Side-chain swaps in a nanobody against a small Bacillota protein

The target is the DNA modification system-associated small protein from Bacillota.

Target sequence: MTRNKIEVEELLRALETIRAEQYPAIPIEVIRDIVLAQFNNQDNRAEGRKSTKKIIDDYLKDIVVDE

Starting nanobody, numbered sequentially rather than by an antibody scheme: EVQLLESGGGLVQPGGSLRLSCAASGFTFRRSTMSWVRQAPGKGPEWVSGISGYSGIAYYADSVQGRFTISRDNSKNTLYLQMNSLRAEDTAVYYCARMDPGSIFPDEGVGAIDSRGQGTLVTVSS

Structure prediction before any mutation:
């Protein structure tokens, strides 16, 4: 997906439907931010990959820190 | 309980600068999309800027693009708005806001606000 905001919105709505039904423990914010990072960096694969890794790492810290 | 406390407002001359801060507590700040919303006297609220949680991607209203910079420090649970080249029309109460977790983009406007603080007054006057 490399085109525009409307297409990104459609993708996110489809992903939220799947998330809510099949994977409700995954926060929508993680999926949303990964998609936004890929959209924002669609012309720079290395930067998109770095931003996605950071999002995942930060989310994993949230899980690990919880008692 | 969600708490948002804005600070940094004041009186400034046109062309001047101010930096607003918002201390957040009672929720997972780094996960939340945050925004600044302002309300001029006698007008409805206006979305100014938003920033995504983990990715830190910033969006701006056309009226402030190039003059304002939103940022966040997730280690301090703090949201910032650097306001440069201020104009009389920027006079308003500025609110720190947490956006509804179901919001898709940081720039979805005031209709997606989940919580906001009590605001800090910015007056731009010669």
């Amino acid at each position: 997906m490399t085109r525009n905001k409307i297409e990104v919105e459609e993708l996110l709505r489809a992903l939220e439907t799947i998330r809510a039904e099949q994977y409700p423990a995954i926060p929508i914010e993680v999926i949303r931010d990964i998609v936004l990072a890929q959209f924002n960096n669609q012309d720079n694969r290395a930067e998109g990959r770095k931003s996605t890794k950071k999002i995942i790492d930060d989310y994993l810290k949230d899980i690990v820190v919880d008692e | 309980e969600v708490q948002l406390l804005e600070s940094g407002g004041g009186l400034v001359q046109p062309g001047g600068s101010l930096r607003l801060s918002c201390a957040a507590s009672g929720f997972t700040f780094r996960r939340s999309t945050m925004s600044w919303v302002r309300q001029a006297p006698g007008k409805g609220p206006e979305w100014v800027s938003g920033i995504s949680g983990y990715s830190g991607i910033a969006y701006y209203a056309d009226s402030v693009q190039g003059r304002f910079t939103i940022s966040r420090d997730n280690s301090k649970n703090t949201l910032y708005l650097q306001m440069n080249s201020l104009r009389a029309e920027d006079t308003a109460v500025y609110y720190c806001a947490r956006m509804d977790p179901g919001s898709i983009f940081p720039d979805e406007g005031v209709g997606a606000i989940d919580s906001r603080g009590q605001g800090t007054l910015v007056t731009v006057s010669s």

All structures and binding effects described here are predicted, and none has been measured.

The first round makes two swaps in the binder's CDR3 loop, Gly102Leu and Glu108Gln, and the variant is predicted to associate more readily than the starting design. The starting nanobody cannot be placed reliably on the target, whereas Leu102 now rests against target Glu16 and Ile28, and Gln108 meets target Met1 and hydrogen-bonds to Glu9. Added nonpolar surface and the removal of a negative charge near a glutamate could each help, but their effects are not separated. Both swaps are kept in the incumbent, the best design so far.

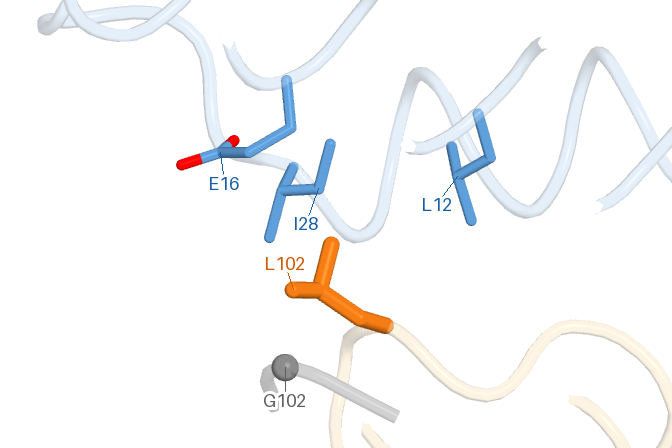
Gly102Leu beside target Leu12, Glu16 and Ile28, with the old side chain in gray, the new in orange and target residues in blue. Only one of the repeated predictions is pictured each time, with dashes for its possible hydrogen bonds; the discussion ignores those that don't recur across predictions.

The second round pairs Ser32Asp in CDR1 with Tyr54Asn in CDR2, and predicted binding is greatly reduced. In the incumbent, Ser32 only grazes target Arg32, but Tyr54 lies against target Val30, Ile55, Asp58 and Tyr59, with a hydrogen bond to Asp62 and a backbone hydrogen bond to Asp33. The variant has no dependable placement. Loss of the aromatic ring is a plausible cause, although the new aspartate may contribute.

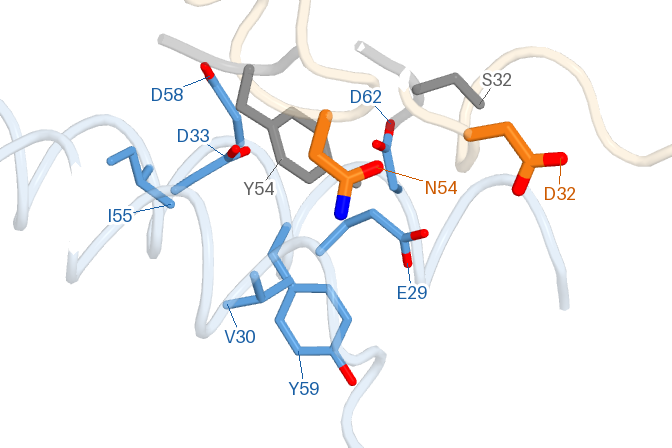
Tyr54Asn and Ser32Asp with target Glu29, Val30, Asp33, Ile55, Asp58, Tyr59 and Asp62.

Computed against the incumbent, the third round's Ser32Tyr and Asp107Glu are negative for binding. One puts a bulky ring where serine brushed target Arg32, and the other lengthens an acid that formed a salt bridge with target Lys5. The resulting complex is too uncertain to show which matters.

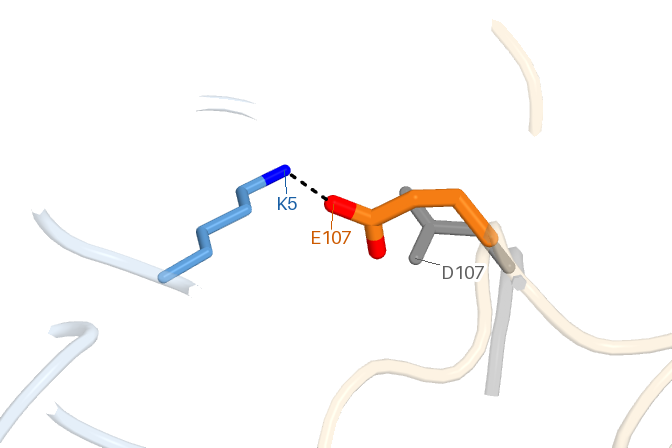
Asp107Glu beside target Lys5.

In the fourth round, the Phe105Tyr variant is predicted to associate less readily than the incumbent. Binder Phe105 sits against Lys5, Val8, Glu9, Leu36 and Phe39 on the target's helices, while the variant finds no well-defined position. Tyrosine adds only a hydroxyl, which suggests that this largely nonpolar site has little room for extra bulk or a polar group.

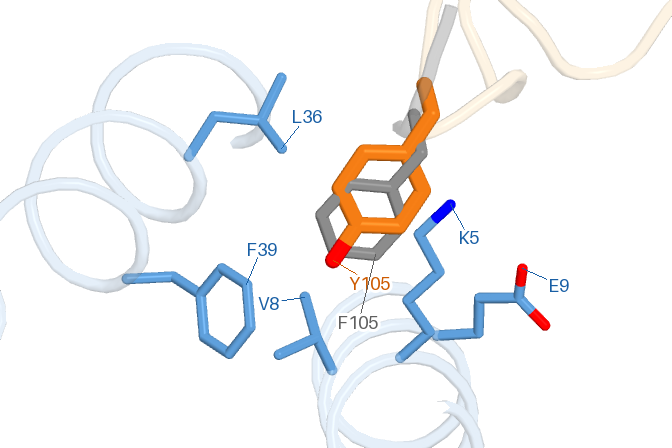
Phe105Tyr among target Lys5, Val8, Glu9, Leu36 and Phe39.

Modelled binding is reduced after Ser52Trp, the fifth round's swap. This CDR2 serine makes only glancing contact with target Asp33 and Leu36, and with tryptophan the binder's placement becomes uncertain. Light contact need not mean spare room, and the indole may crowd the target or its own loop.

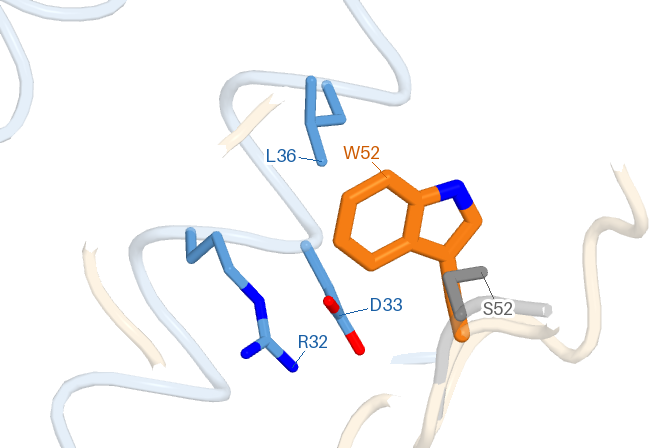
Ser52Trp near target Arg32, Asp33 and Leu36.

The sixth round combines Phe105Tyr with Asp107Asn, and the computed outcome is negative for binding. The hydroxyl returns to the phenylalanine's site, and asparagine removes the charge that paired with target Lys5. No trustworthy complex emerges, and since Phe105Tyr is unfavorable alone, the value of that salt bridge remains unresolved.

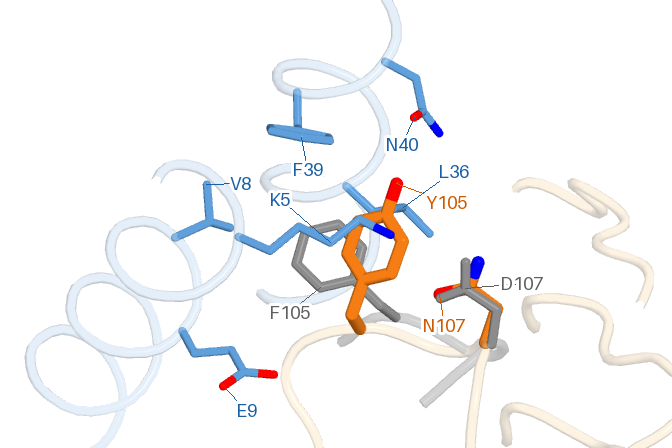
Phe105Tyr and Asp107Asn, laid onto the incumbent's pose, with target Lys5, Val8, Glu9, Leu36, Phe39 and Asn40.

With Ile104Met and Phe105Asn, the seventh round's variant is expected to associate less readily than the incumbent. Binder Ile104 nestles against target Val8, Arg32, Val35 and Leu36, adjoining the surface under binder Phe105. A flexible methionine and a small polar asparagine probably cover this patch less well, though the variant's own contacts cannot be established.

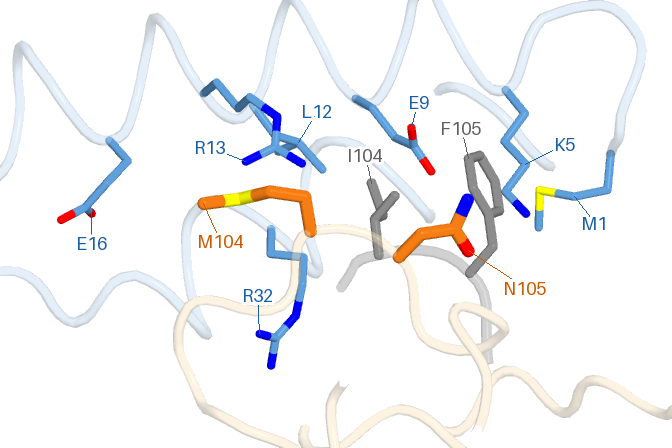
Ile104Met and Phe105Asn with target Met1, Lys5, Glu9, Leu12, Arg13, Glu16 and Arg32.

The eighth round makes Arg31Trp in CDR1, and predicted binding falls. Arg31 lies along target Pro27 and Glu29 and makes a backbone hydrogen bond to target Arg32, whereas the variant has no convincing arrangement. A flexible, positive side chain may suit the neighborhood of Glu29 better than a rigid ring. The incumbent still carries only the first round's swaps.

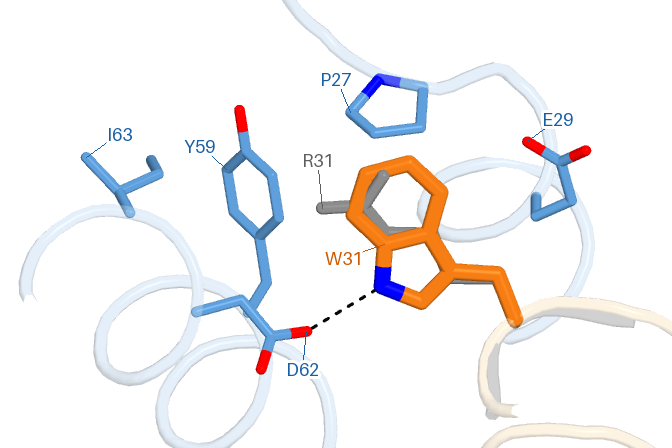
Arg31Trp with target Pro27, Glu29, Tyr59, Asp62 and Ile63.

The ninth round introduces Tyr59Trp in the binder's CDR2, and the computed outcome is strongly positive for binding. The tyrosine's hydrogen bond to target Asn40 gives way to tryptophan packing against target Leu36, and binder Gln108 loses its hydrogen bond to target Glu9. Covering a nonpolar residue with the broader ring seems to outweigh these polar losses. Trp59 joins the incumbent.

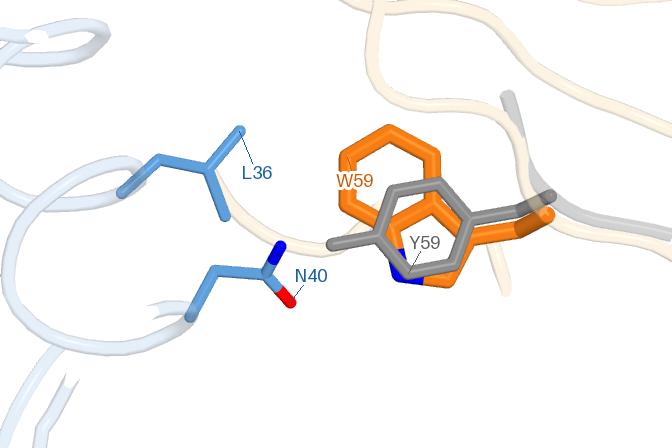
Binder Tyr59Trp beside target Leu36 and Asn40.

The tenth round tests Tyr54Asn alone, and the variant is predicted to associate less readily than the new incumbent. Tyrosine packs against target Ile55, Asp58 and Tyr59 and hydrogen-bonds to Asp62 and, through the backbone, Asp33. Asparagine merely skims Asp33 and Asp58, apparently too short to span this stretch of helical surface.

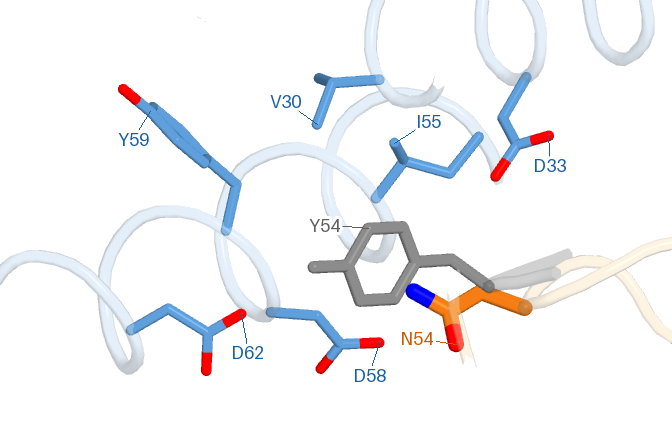
Tyr54Asn with target Val30, Asp33, Ile55, Asp58, Tyr59 and Asp62.

After Arg31His in the eleventh round, modelled binding is reduced. Histidine keeps the contacts with target Pro27, Glu29 and Arg32 but no longer reaches target Tyr59. Nearby, binder Tyr54 gains packing against target Asp33 and loses its hydrogen bond to Asp62. As with tryptophan, a largely uncharged ring appears to be a poor substitute for arginine here.

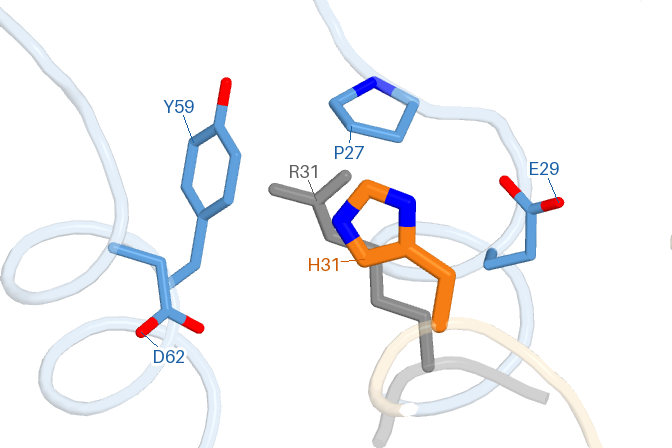
Arg31His with target Pro27, Glu29, Tyr59 and Asp62.

Computed against the incumbent, the twelfth round's Ser103Thr is positive for binding. Serine and threonine both make only marginal contact with target Arg32, so the contacts do not explain the gain. The branched side chain might steady CDR3 between Leu102 and Ile104. Thr103 is carried forward.

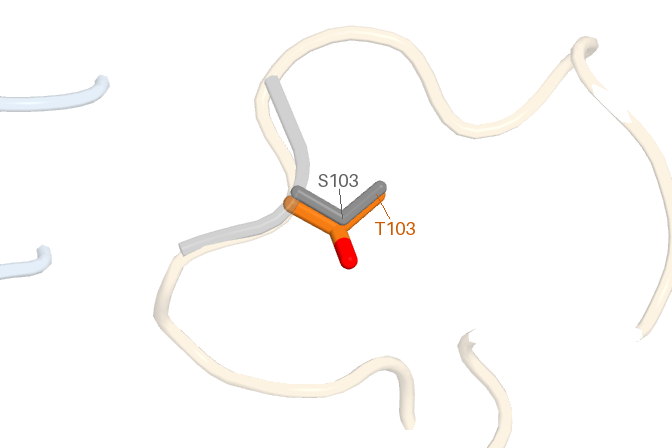
Ser103Thr, with no target residue close enough to be drawn.

The thirteenth round couples Arg30Ser with the reversion Trp59Tyr, giving a variant expected to associate less readily than the incumbent. Arg30, in CDR1, forms salt bridges with target Asp62 and Asp66, whereas serine offers only a hydrogen bond to Asp62. The restored tyrosine still meets target Leu36. The lost charge and the smaller ring may both carry a cost.

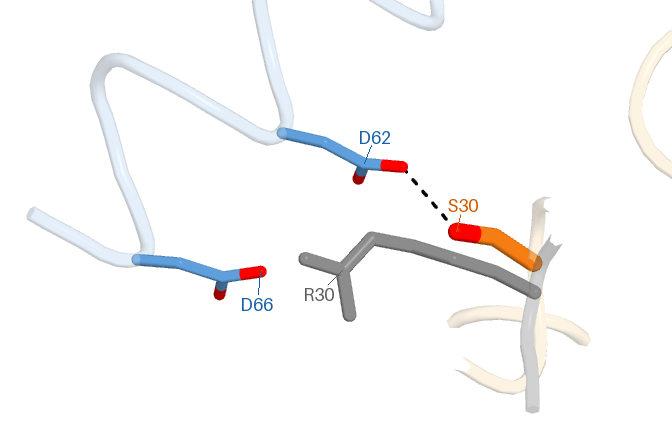
Arg30Ser beside target Asp62 and Asp66.

After Arg30Gly and Thr33His in the fourteenth round, predicted binding drops sharply. Glycine gives up the salt bridges and scarcely reaches target Asp62, against which binder Thr28 now settles. Binder His33 retains threonine's hydrogen bond to target Arg32 and adds packing there. The lost charge pairing is the most visible explanation, but a looser backbone or the histidine's bulk could share responsibility.

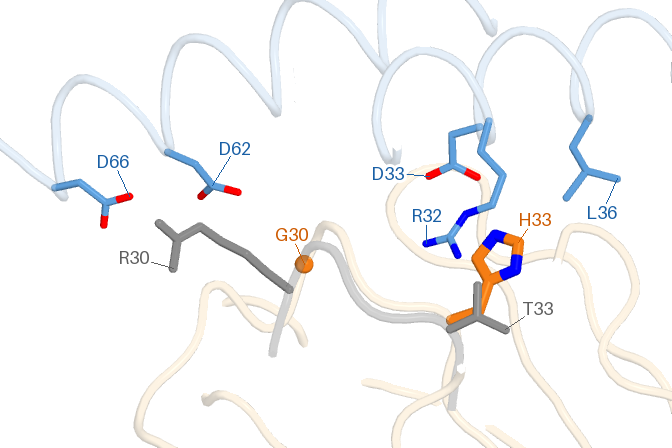
Thr33His and Arg30Gly with target Arg32, Asp33, Leu36, Asp62 and Asp66.

The fifteenth round brings Thr33Gln and Phe105Trp, and the computed outcome is strongly negative for binding. Glutamine loses the hydrogen bond to target Arg32. Tryptophan stays against target Lys5, Val8, Glu9 and Phe39 but loses Leu36, suggesting that the larger ring sits differently. Either change could account for the decline.

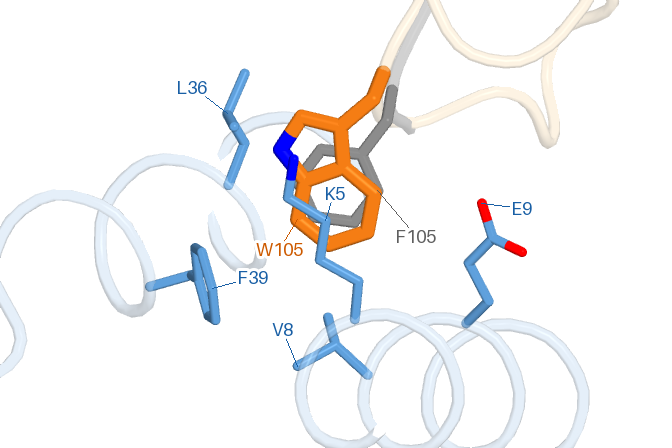
Phe105Trp among target Lys5, Val8, Glu9, Leu36 and Phe39.

In the sixteenth round, the variant with Arg30Lys and Trp59Ile is predicted to associate less readily than the incumbent. Lysine keeps the salt bridge to target Asp62 but not Asp66, and isoleucine leaves target Leu36 without finding another lasting partner. Binder Tyr54 gains packing against target Val30 and Asp33, seemingly too little to compensate. Arginine's forked tip and tryptophan's reach may both matter.

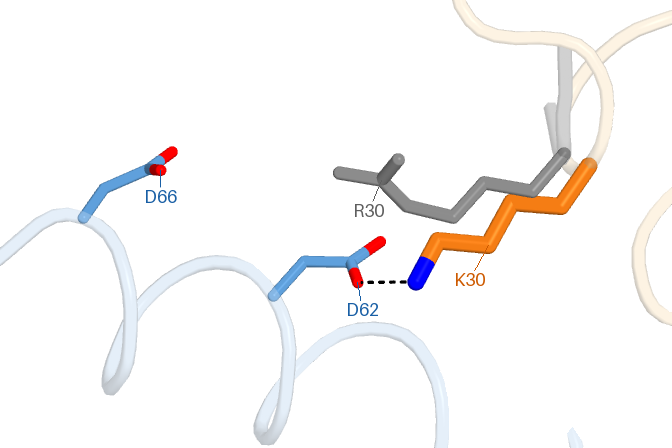
Arg30Lys beside target Asp62 and Asp66.

The seventeenth round makes Tyr54Lys, and modelled binding is reduced. Lysine retains packing against target Asp58 but loses the tyrosine's contacts with Asp33, Ile55, Tyr59 and Asp62, while binder Thr33 loses its hydrogen bond to target Arg32. Even among aspartates, a positive charge does not appear to replace a flat ring with a hydrogen-bonding tip.

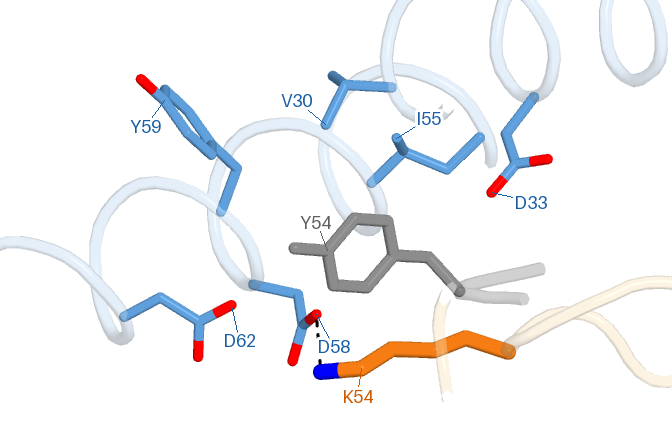
Tyr54Lys with target Val30, Asp33, Ile55, Asp58, Tyr59 and Asp62.

The best design overall is the incumbent from the twelfth round, carrying Tyr59Trp, Gly102Leu, Ser103Thr and Glu108Gln. It is predicted to bind far better than the starting nanobody, and its interface is modelled with moderate confidence.

Final sequence: EVQLLESGGGLVQPGGSLRLSCAASGFTFRRSTMSWVRQAPGKGPEWVSGISGYSGIAWYADSVQGRFTISRDNSKNTLYLQMNSLRAEDTAVYYCARMDPLTIFPDQGVGAIDSRGQGTLVTVSS

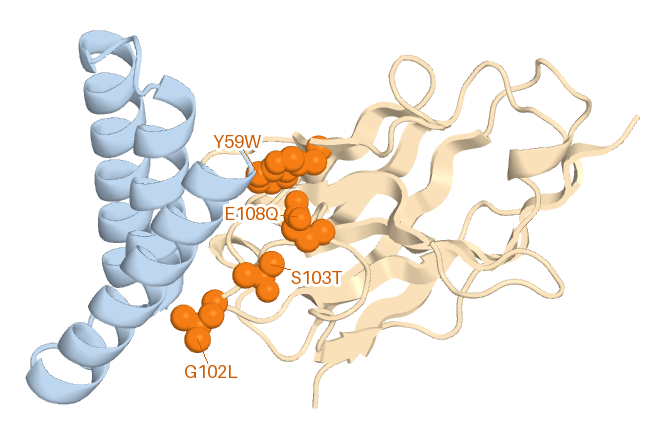
The whole final complex, with the target in pale blue, the binder in pale orange and the side chains that differ from the start as orange spheres.

The predictions favor a binder that covers the nonpolar parts of the target's helices with closely fitted side chains. In CDR3, this means leucine at 102 against target Leu12, Glu16 and Ile28, isoleucine at 104 against Val35 and Leu36, and phenylalanine at 105 among Val8, Leu36 and Phe39. CDR2 adds Ile57 and a broad tryptophan at 59, both against target Leu36. Threonine is preferred to serine at 103 for reasons the contacts leave open, while Gln108 is supported only together with Leu102.

On the target's acidic surface, the predictions favor binder Arg30 bridging Asp62 and Asp66, binder Arg31 alongside Glu29, and binder Tyr54 laying its ring across Ile55, Asp58 and Tyr59 while hydrogen-bonding to Asp62. Binder Thr33 supplies a hydrogen bond to target Arg32. The swaps to avoid, judged singly, are tyrosine at binder position 105, tryptophan at 52, tryptophan or histidine at 31, and asparagine or lysine at 54. The replacements tried at 30, 32, 33, 104 and 107 are also disfavored, but only as members of pairs, so their individual costs remain uncertain.